# Nanobody variants against a Bacillota reactive intermediate/imine deaminase

Target, the reactive intermediate/imine deaminase from Bacillota: MSLKVLNTEKAPGAIGPYSQGIQAGNLIFTSGQLPLNPTTGELTSDIRSATKQSLENVKNILESAGSSMDKIVKTLIFLKDMNDFAEMNEVYGSYFPTNPPARSAVQVARLPKDAIIEIEAIALV

Starting nanobody, numbered sequentially along the chain: QVQLQESGGGLVQAGGSLRLSCAASGITISFYAMAWYRQTPGKQRERIAIIGWGNIARYVDSVKGRFTISRDDAKNTMYLQMNSLIPEDTAVYYCNLEGEFLSPDDEFWGRGTQVTVSS

The two are predicted to dock like this:
């Protein structure tokens, strides 16, 4: 089985030793997506806009491989502050109107670039 | 201390070329992403090119095909080759070094170099 490295300009480029995503057989694994604008590199600091930006980055990586948000089977959400959960959840929920994926959400001490959220996903091709 | 020093700016006629350099000291650039930004008076800095892990380069549409970002890890130096310059490219150009563990406020910046494109 060979691995396919995913790389799209519609999501932030790698700023360290990682790939945006990897397709291994029928599964796509995204890197954790910070709320970075892929064109400007600006980091969003409002939790609602940040959740949207991180999910759009995930979406664009999946679409570059011919997948989609509705093929996600698992998400992992890292929050700087668990008090942001409800606002994050409202935006997150709008991306999964039916059959939401399995999920873990945790508070962390610090995220790369001092971001307030990071989201990764596993999806079917 | 980390220092980034730009050079190669100046006055050039439209259609001409310039090559900007950003020499780094106090840090090994091969472990980081590096970028070129530009700023015109009264506007925010904009990132125009970035070179990331594996020397993968990305550009904004306004410079794509005309500008080439590169780096020479042995010389610890990043470059921006600017071809087919137009007056709208007139700006102060800044080099920037960023890493996963750096907050936006902790990123390293050069002092900038002026590029002026005359019609």
């Amino acid at each position: 089985m060979s691995l396919k490295v995913l790389n799209t300009e519609k999501a932030p480029g790698a700023i360290g030793p990682y790939s945006q995503g990897i397709q291994a057989g029928n599964l796509i694994f995204t890197s954790g997506q910070l709320p970075l604008n892929p064109t400007t590199g600006e980091l969003t600091s409002d939790i609602r806009s940040a959740t949207k930006q991180s999910l759009e980055n995930v979406k664009n990586i999946l679409e570059s491989a011919g997948s989609s948000m509705d093929k996600i089977v698992k998400t992992l959400i890292f929050l700087k502050d668990m008090n942001d959960f409800a606002e994050m959840n409202e935006v997150y929920g709008s991306y999964f109107p039916t059959n939401p994926p399995a999920r873990s959400a945790v508070q962390v001490a610090r995220l790369p670039k001092d971001a307030i959220i990071e989201i990764e996903a596993i999806a079917l091709v | 201390q980390v220092q980034l020093q730009e050079s190669g700016g100046g006055l050039v006629q439209a259609g001409g070329s310039l090559r900007l350099s950003c020499a780094a000291s106090g840090i090994t650039i091969s472990f980081y992403a590096m970028a070129w930004y530009r700023q015109t008076p009264g506007k925010q800095r904009e990132r125009i090119a970035i070179i990331g892990w594996g020397n993968i380069a990305r550009y904004v549409d306004s410079v794509k095909g005309r500008f080439t970002i590169s780096r020479d890890d042995a010389k610890n130096t990043m470059y921006l080759q600017m071809n087919s310059l137009i007056p709208e490219d007139t700006a102060v150009y800044y080099c920037n070094l960023e890493g996963e563990f750096l907050s936006p406020d902790d990123e390293f910046w050069g002092r900038g170099t002026q590029v002026t494109v005359s019609s």

All structures and binding outcomes here come from computer models of the nanobody with its target, and none is measured.

## CDR1, CDR2 and the target's N-terminal loop

The first variant is G52->L, in CDR2, where the glycine only grazes the target's A14. It outperforms the starting design in silico. The leucine rests against the target's G13, while in CDR3 the salt bridge from the binder's E107 to the target's K113 drops out. A target glycine leaves its backbone exposed, and a nonpolar side chain covering that surface is a plausible source of the gain. G52->L is carried forward, and this variant becomes the incumbent.

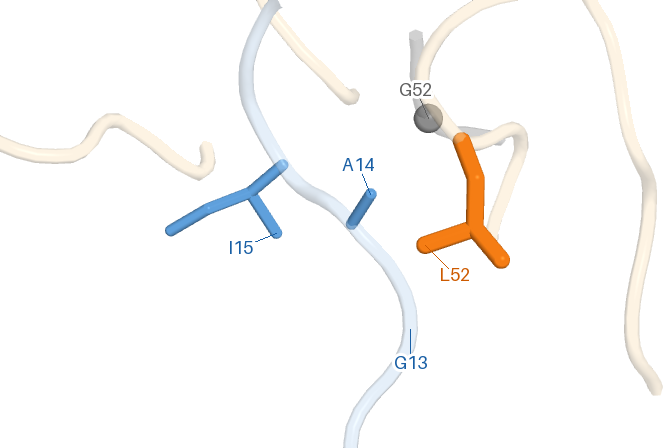
G52->L beside the target's G13, A14 and I15, with the old side chain in gray, the new one in orange and target residues in blue. Dashes in these pictures mark polar contacts in a single prediction; the text follows the consensus of the predictions, so the two can differ.

A33->I changes a CDR1 alanine whose methyl group sits against the target's I15. Predicted binding is sharply reduced. The model cannot place this variant on the target with confidence, so there are no new contacts to read. Isoleucine keeps the nonpolar character but adds bulk and branches close to the backbone, which suggests that the space beside I15 is already filled by alanine. The incumbent keeps A33.

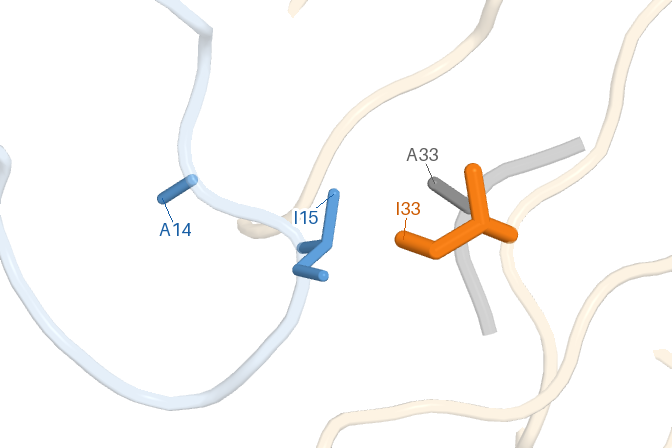
A33->I with the target's A14 and I15.

The binder's R58, in CDR2, hydrogen bonds to the backbone of the target's T8 and A11 and lies along E9. The variant R58->Y is predicted to bind far more weakly. No reliable bound arrangement emerges for it. Arginine has a long, flexible arm ending in several hydrogen-bond donors, well suited to backbone carbonyls, and its positive charge complements the nearby glutamate. A rigid, neutral tyrosine probably cannot reproduce that combination, and R58 stays.

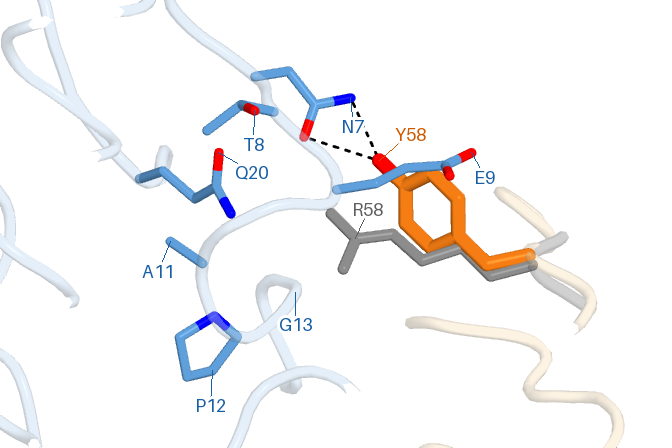
R58->Y with the target's N7, T8, E9, A11, P12, G13 and Q20.

F31->M replaces a CDR1 phenylalanine that has no lasting contact with the target. Predicted binding is essentially unchanged. The methionine finds no stable partner either, so exchanging one hydrophobic side chain for another seems to matter little here. The edit is not kept.

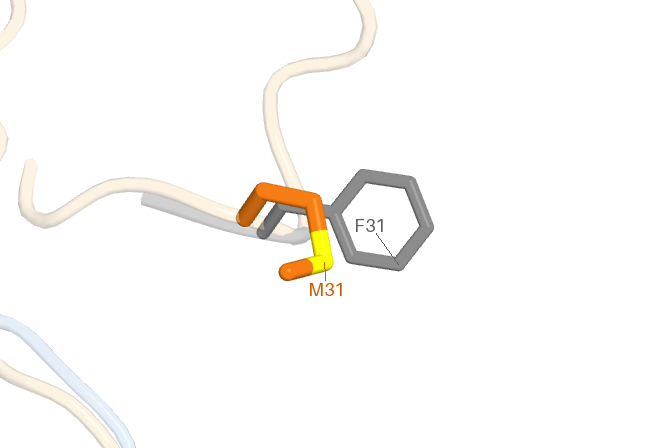
F31->M, with no target residue near enough to be drawn.

## CDR3 and the target's R110 to D114 loop

In the incumbent, E100 of CDR3 touches both of these target loops: it lies against I15 and Y18, and its backbone hydrogen bonds to the backbone of K113. E100->P is predicted to weaken binding. The modeled complex is too uncertain to show what the proline touches. Proline lacks an amide hydrogen and restricts backbone shape, so it may disrupt the pairing with K113, and it also gives up the reach of the glutamate side chain. This variant cannot separate those effects. E100 remains.

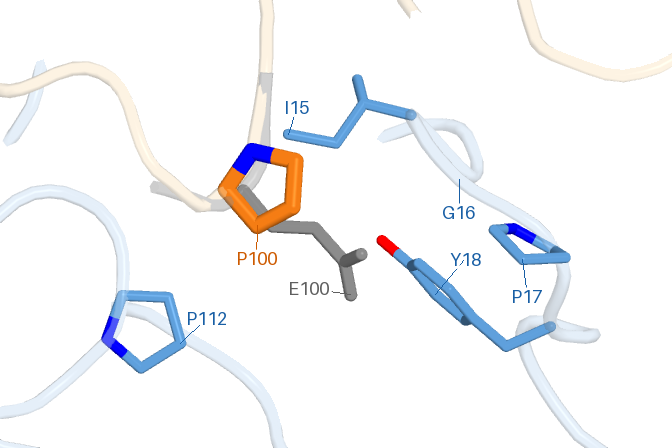
E100->P with the target's I15, G16, P17, Y18 and P112.

Further along CDR3, S103->A removes the hydroxyl from a serine that leans on the target's D114. The variant performs about as well as the incumbent in silico. Alanine keeps the contact with D114, which suggests that the hydroxyl contributes little. Elsewhere, the binder's L52 settles against the target's A14 and the E107 salt bridge to the target's K113 returns, without a clear predicted benefit. The incumbent retains serine.

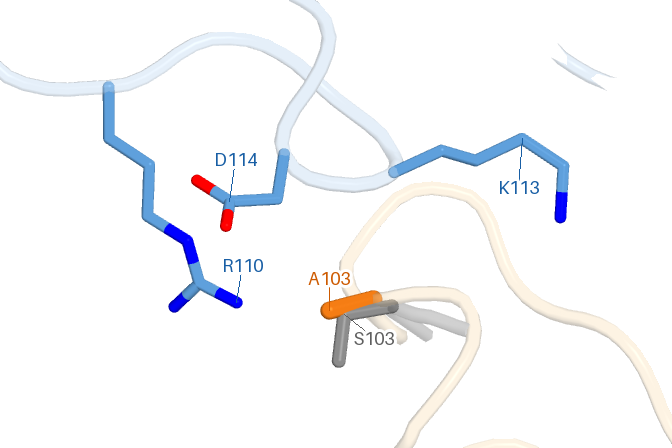
S103->A with the target's R110, K113 and D114.

L102->V shortens a CDR3 leucine that just brushes the target's K113. The edit leaves predicted binding about where it was. Valine makes the same marginal contact, consistent with a side chain that supplies little of the interface. L102 is left in place.

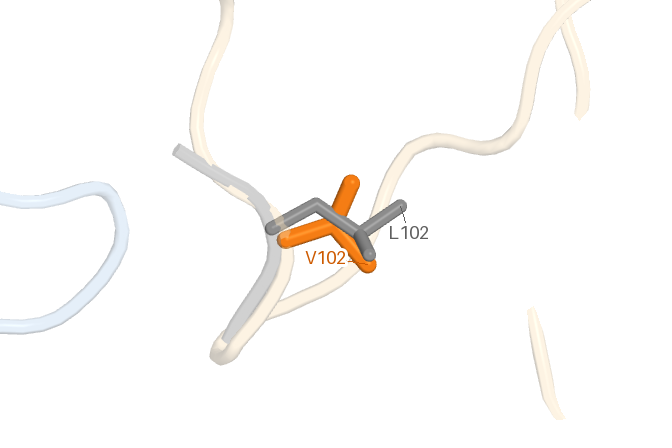
L102->V, with no target residue close enough to appear.

## CDR1 at the target's I15

A33->W puts the largest aromatic side chain where the binder's alanine meets the target's I15. This variant underperforms the incumbent by a wide margin in silico. As with isoleucine, the model finds no trustworthy way to dock it. Two larger hydrophobic residues of very different shape give the same result, so a shortage of room is the likeliest explanation. Alanine stays.

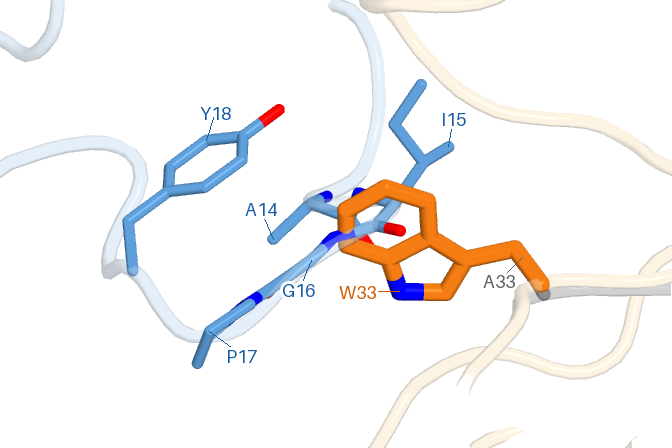
A33->W, laid onto the incumbent's pose, with the target's A14, I15, G16, P17 and Y18.

## Along the CDR3 loop

The incumbent's F101 makes only glancing contact with the target's R110. F101->W is predicted to improve binding. The tryptophan's backbone hydrogen bonds to R110, restoring an interaction that phenylalanine made in the starting design. The binder's L52 also gains contact with the target's A14, and E107 again pairs with the target's K113.

Those last two changes also accompany S103->A, where predicted binding holds level, so they are unlikely to explain the gain alone. Since the bond to R110 comes from the main chain, the larger ring may act indirectly, by favoring a loop shape that presents the backbone well. The incumbent now carries G52->L/F101->W.

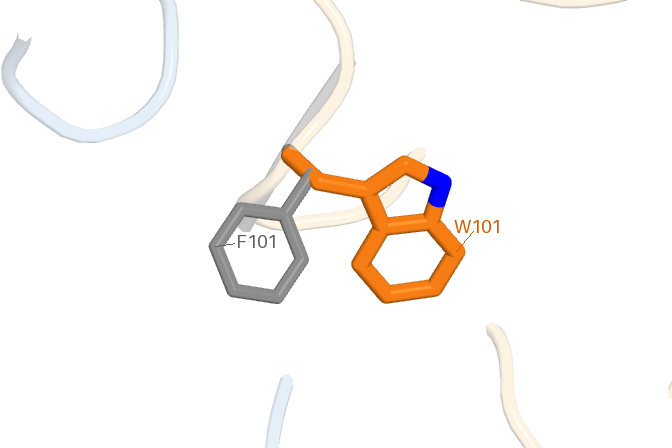
F101->W, with no target residue within drawing range.

G99->A adds a methyl group to a CDR3 glycine that lightly touches the target's I15 and K113. With this edit, the nanobody is predicted to bind more tightly. Alanine touches the same residues just as lightly, and the binder's E100 loses its contact with the target's Y18, so the contacts do not explain the result. One possibility is that alanine, being less flexible than glycine, helps hold CDR3 in its bound shape. The edit is kept, making G52->L/G99->A/F101->W the incumbent.

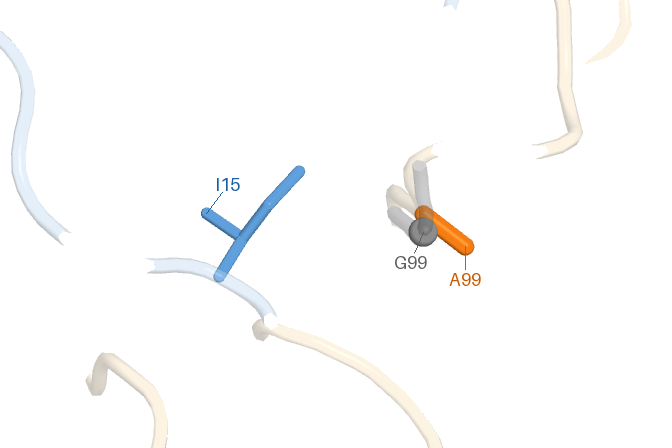
G99->A with the target's I15.

The binder's D105, also in CDR3, has no persistent partner on the target, and D105->E lengthens it while keeping the negative charge. Predicted binding shows no real change. Glutamate forms no lasting contact either, so the extra length apparently brings nothing useful within reach. The incumbent keeps aspartate.

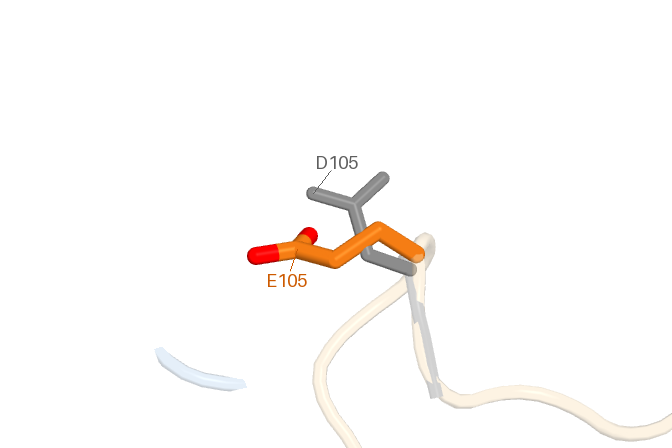
D105->E, with no target residue near enough to be shown.

L102->P edits the CDR3 leucine that skims the target's K113. It is predicted to impair binding severely. The proline itself makes contact with the target's R110 and D114, but its neighbors in the binder lose their hold: W101 no longer hydrogen bonds to R110, S103 leaves D114, and P104 comes away from the target's L43. Because valine is tolerated here, the likely cause is that proline's ring forces a different backbone shape. A residue can thus gain contacts of its own while the loop as a whole fits worse. The edit is discarded.

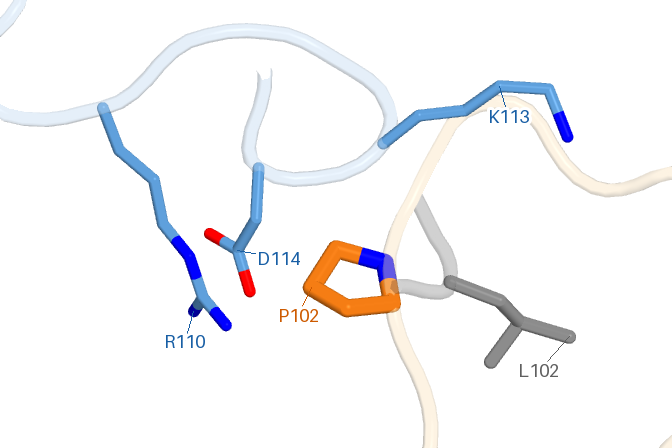
L102->P with the target's R110, K113 and D114.

## CDR2 along the target's T8 to P17

R58->H swaps out the binder arginine that lies along the target's E9 and hydrogen bonds to the backbone of T8 and A11. The variant falls far short of the incumbent in silico. Histidine stays against E9 and forms a hydrogen bond with it, but the bonds to the target backbone are gone. Like tyrosine, it is a ring, mostly uncharged at neutral pH, without arginine's spread of donors. Both results suggest that this site depends on the guanidinium group and its reach to the backbone. R58 is retained.

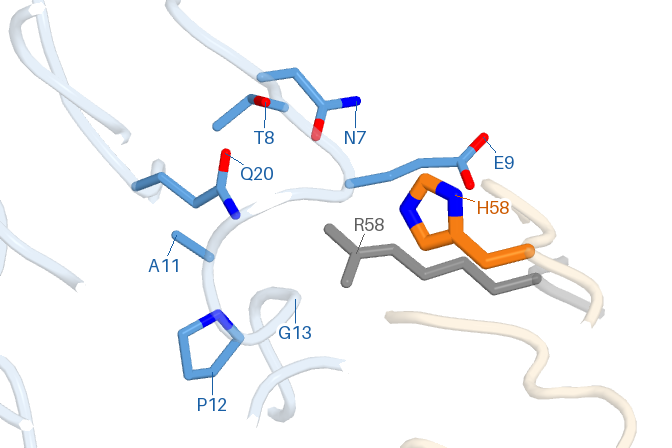
R58->H with the target's N7, T8, E9, A11, P12, G13 and Q20.

W53 of CDR2 covers the target's G16 and P17, and its backbone hydrogen bonds to the backbone of A14. For W53->L, predicted binding is greatly reduced. Leucine still meets P17, but neither the G16 contact nor the bond to A14 survives. A flat indole ring suits a glycine and proline surface, and a smaller, branched side chain probably covers too little of it to keep CDR2 seated. The incumbent is unchanged.

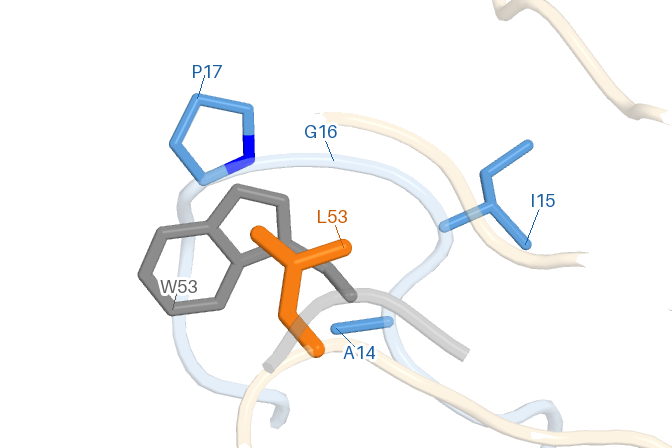
W53->L with the target's A14, I15, G16 and P17.

W53->S puts a small polar residue in place of the same tryptophan, with its cover over the target's G16 and P17 and its main-chain bond to A14. This edit is predicted to weaken binding drastically. Serine hydrogen bonds to the backbone of G16, but loses the packing and the link to A14. Neither a new polar bond nor leucine's hydrophobicity makes up for the ring, which points to broad, flat coverage as the requirement. W53 stays.

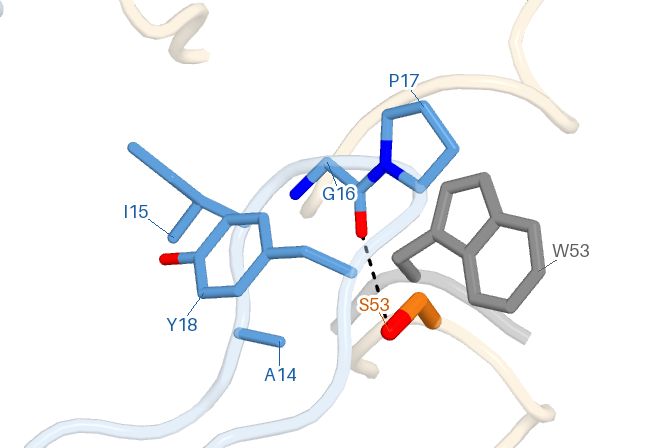
W53->S with the target's A14, I15, G16, P17 and Y18.

## The assembled interface

The best design overall is G52->L/G99->A/F101->W. It is predicted to bind much more tightly than the starting nanobody, although the modeled interface is only moderately confident.

Its sequence: QVQLQESGGGLVQAGGSLRLSCAASGITISFYAMAWYRQTPGKQRERIAIILWGNIARYVDSVKGRFTISRDDAKNTMYLQMNSLIPEDTAVYYCNLEAEWLSPDDEFWGRGTQVTVSS

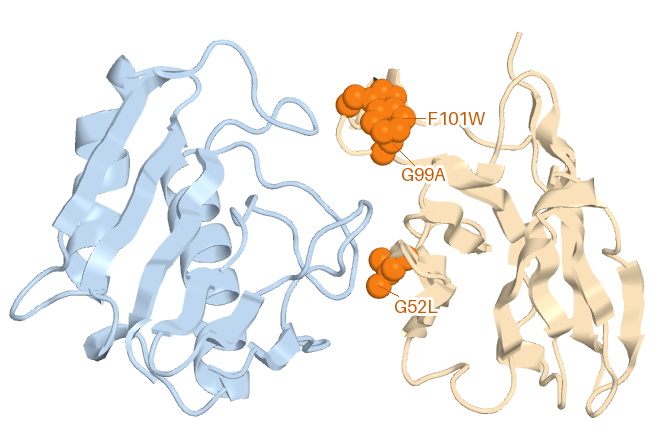
The whole final complex, with the target in pale blue, the binder in pale orange and the side chains changed by G52->L/G99->A/F101->W as orange spheres.

## What the target wants from a binder

Along the target's T8 to P17 loop, the predictions favor side chains closely matched to each patch. The binder does best with arginine at 58 to reach the backbone of T8 and A11, leucine at 52 to cover G13 and A14, tryptophan at 53 over G16 and P17, and a small alanine at 33 against I15.

At the target's R110 to D114 loop, they favor a CDR3 that preserves its backbone hydrogen bonds, from E100 to the target's K113 and from W101 to the target's R110. Alanine is preferred to glycine at 99 and tryptophan to phenylalanine at 101, possibly through their effects on loop shape.

Other modeled contacts are never edited, so their importance is untested. The binder's E98 and E107 form salt bridges with the target's K113, and P104 rests on the target's L43. In the framework, K64 pairs with the target's E9, and R47 hydrogen bonds to the backbone of the target's P38 and T39.

Conservative edits at binder positions 31, 102, 103 and 105 make little predicted difference. The predictions argue against added bulk at 33, smaller residues at 53, rings in place of arginine at 58, and proline at 100 or 102.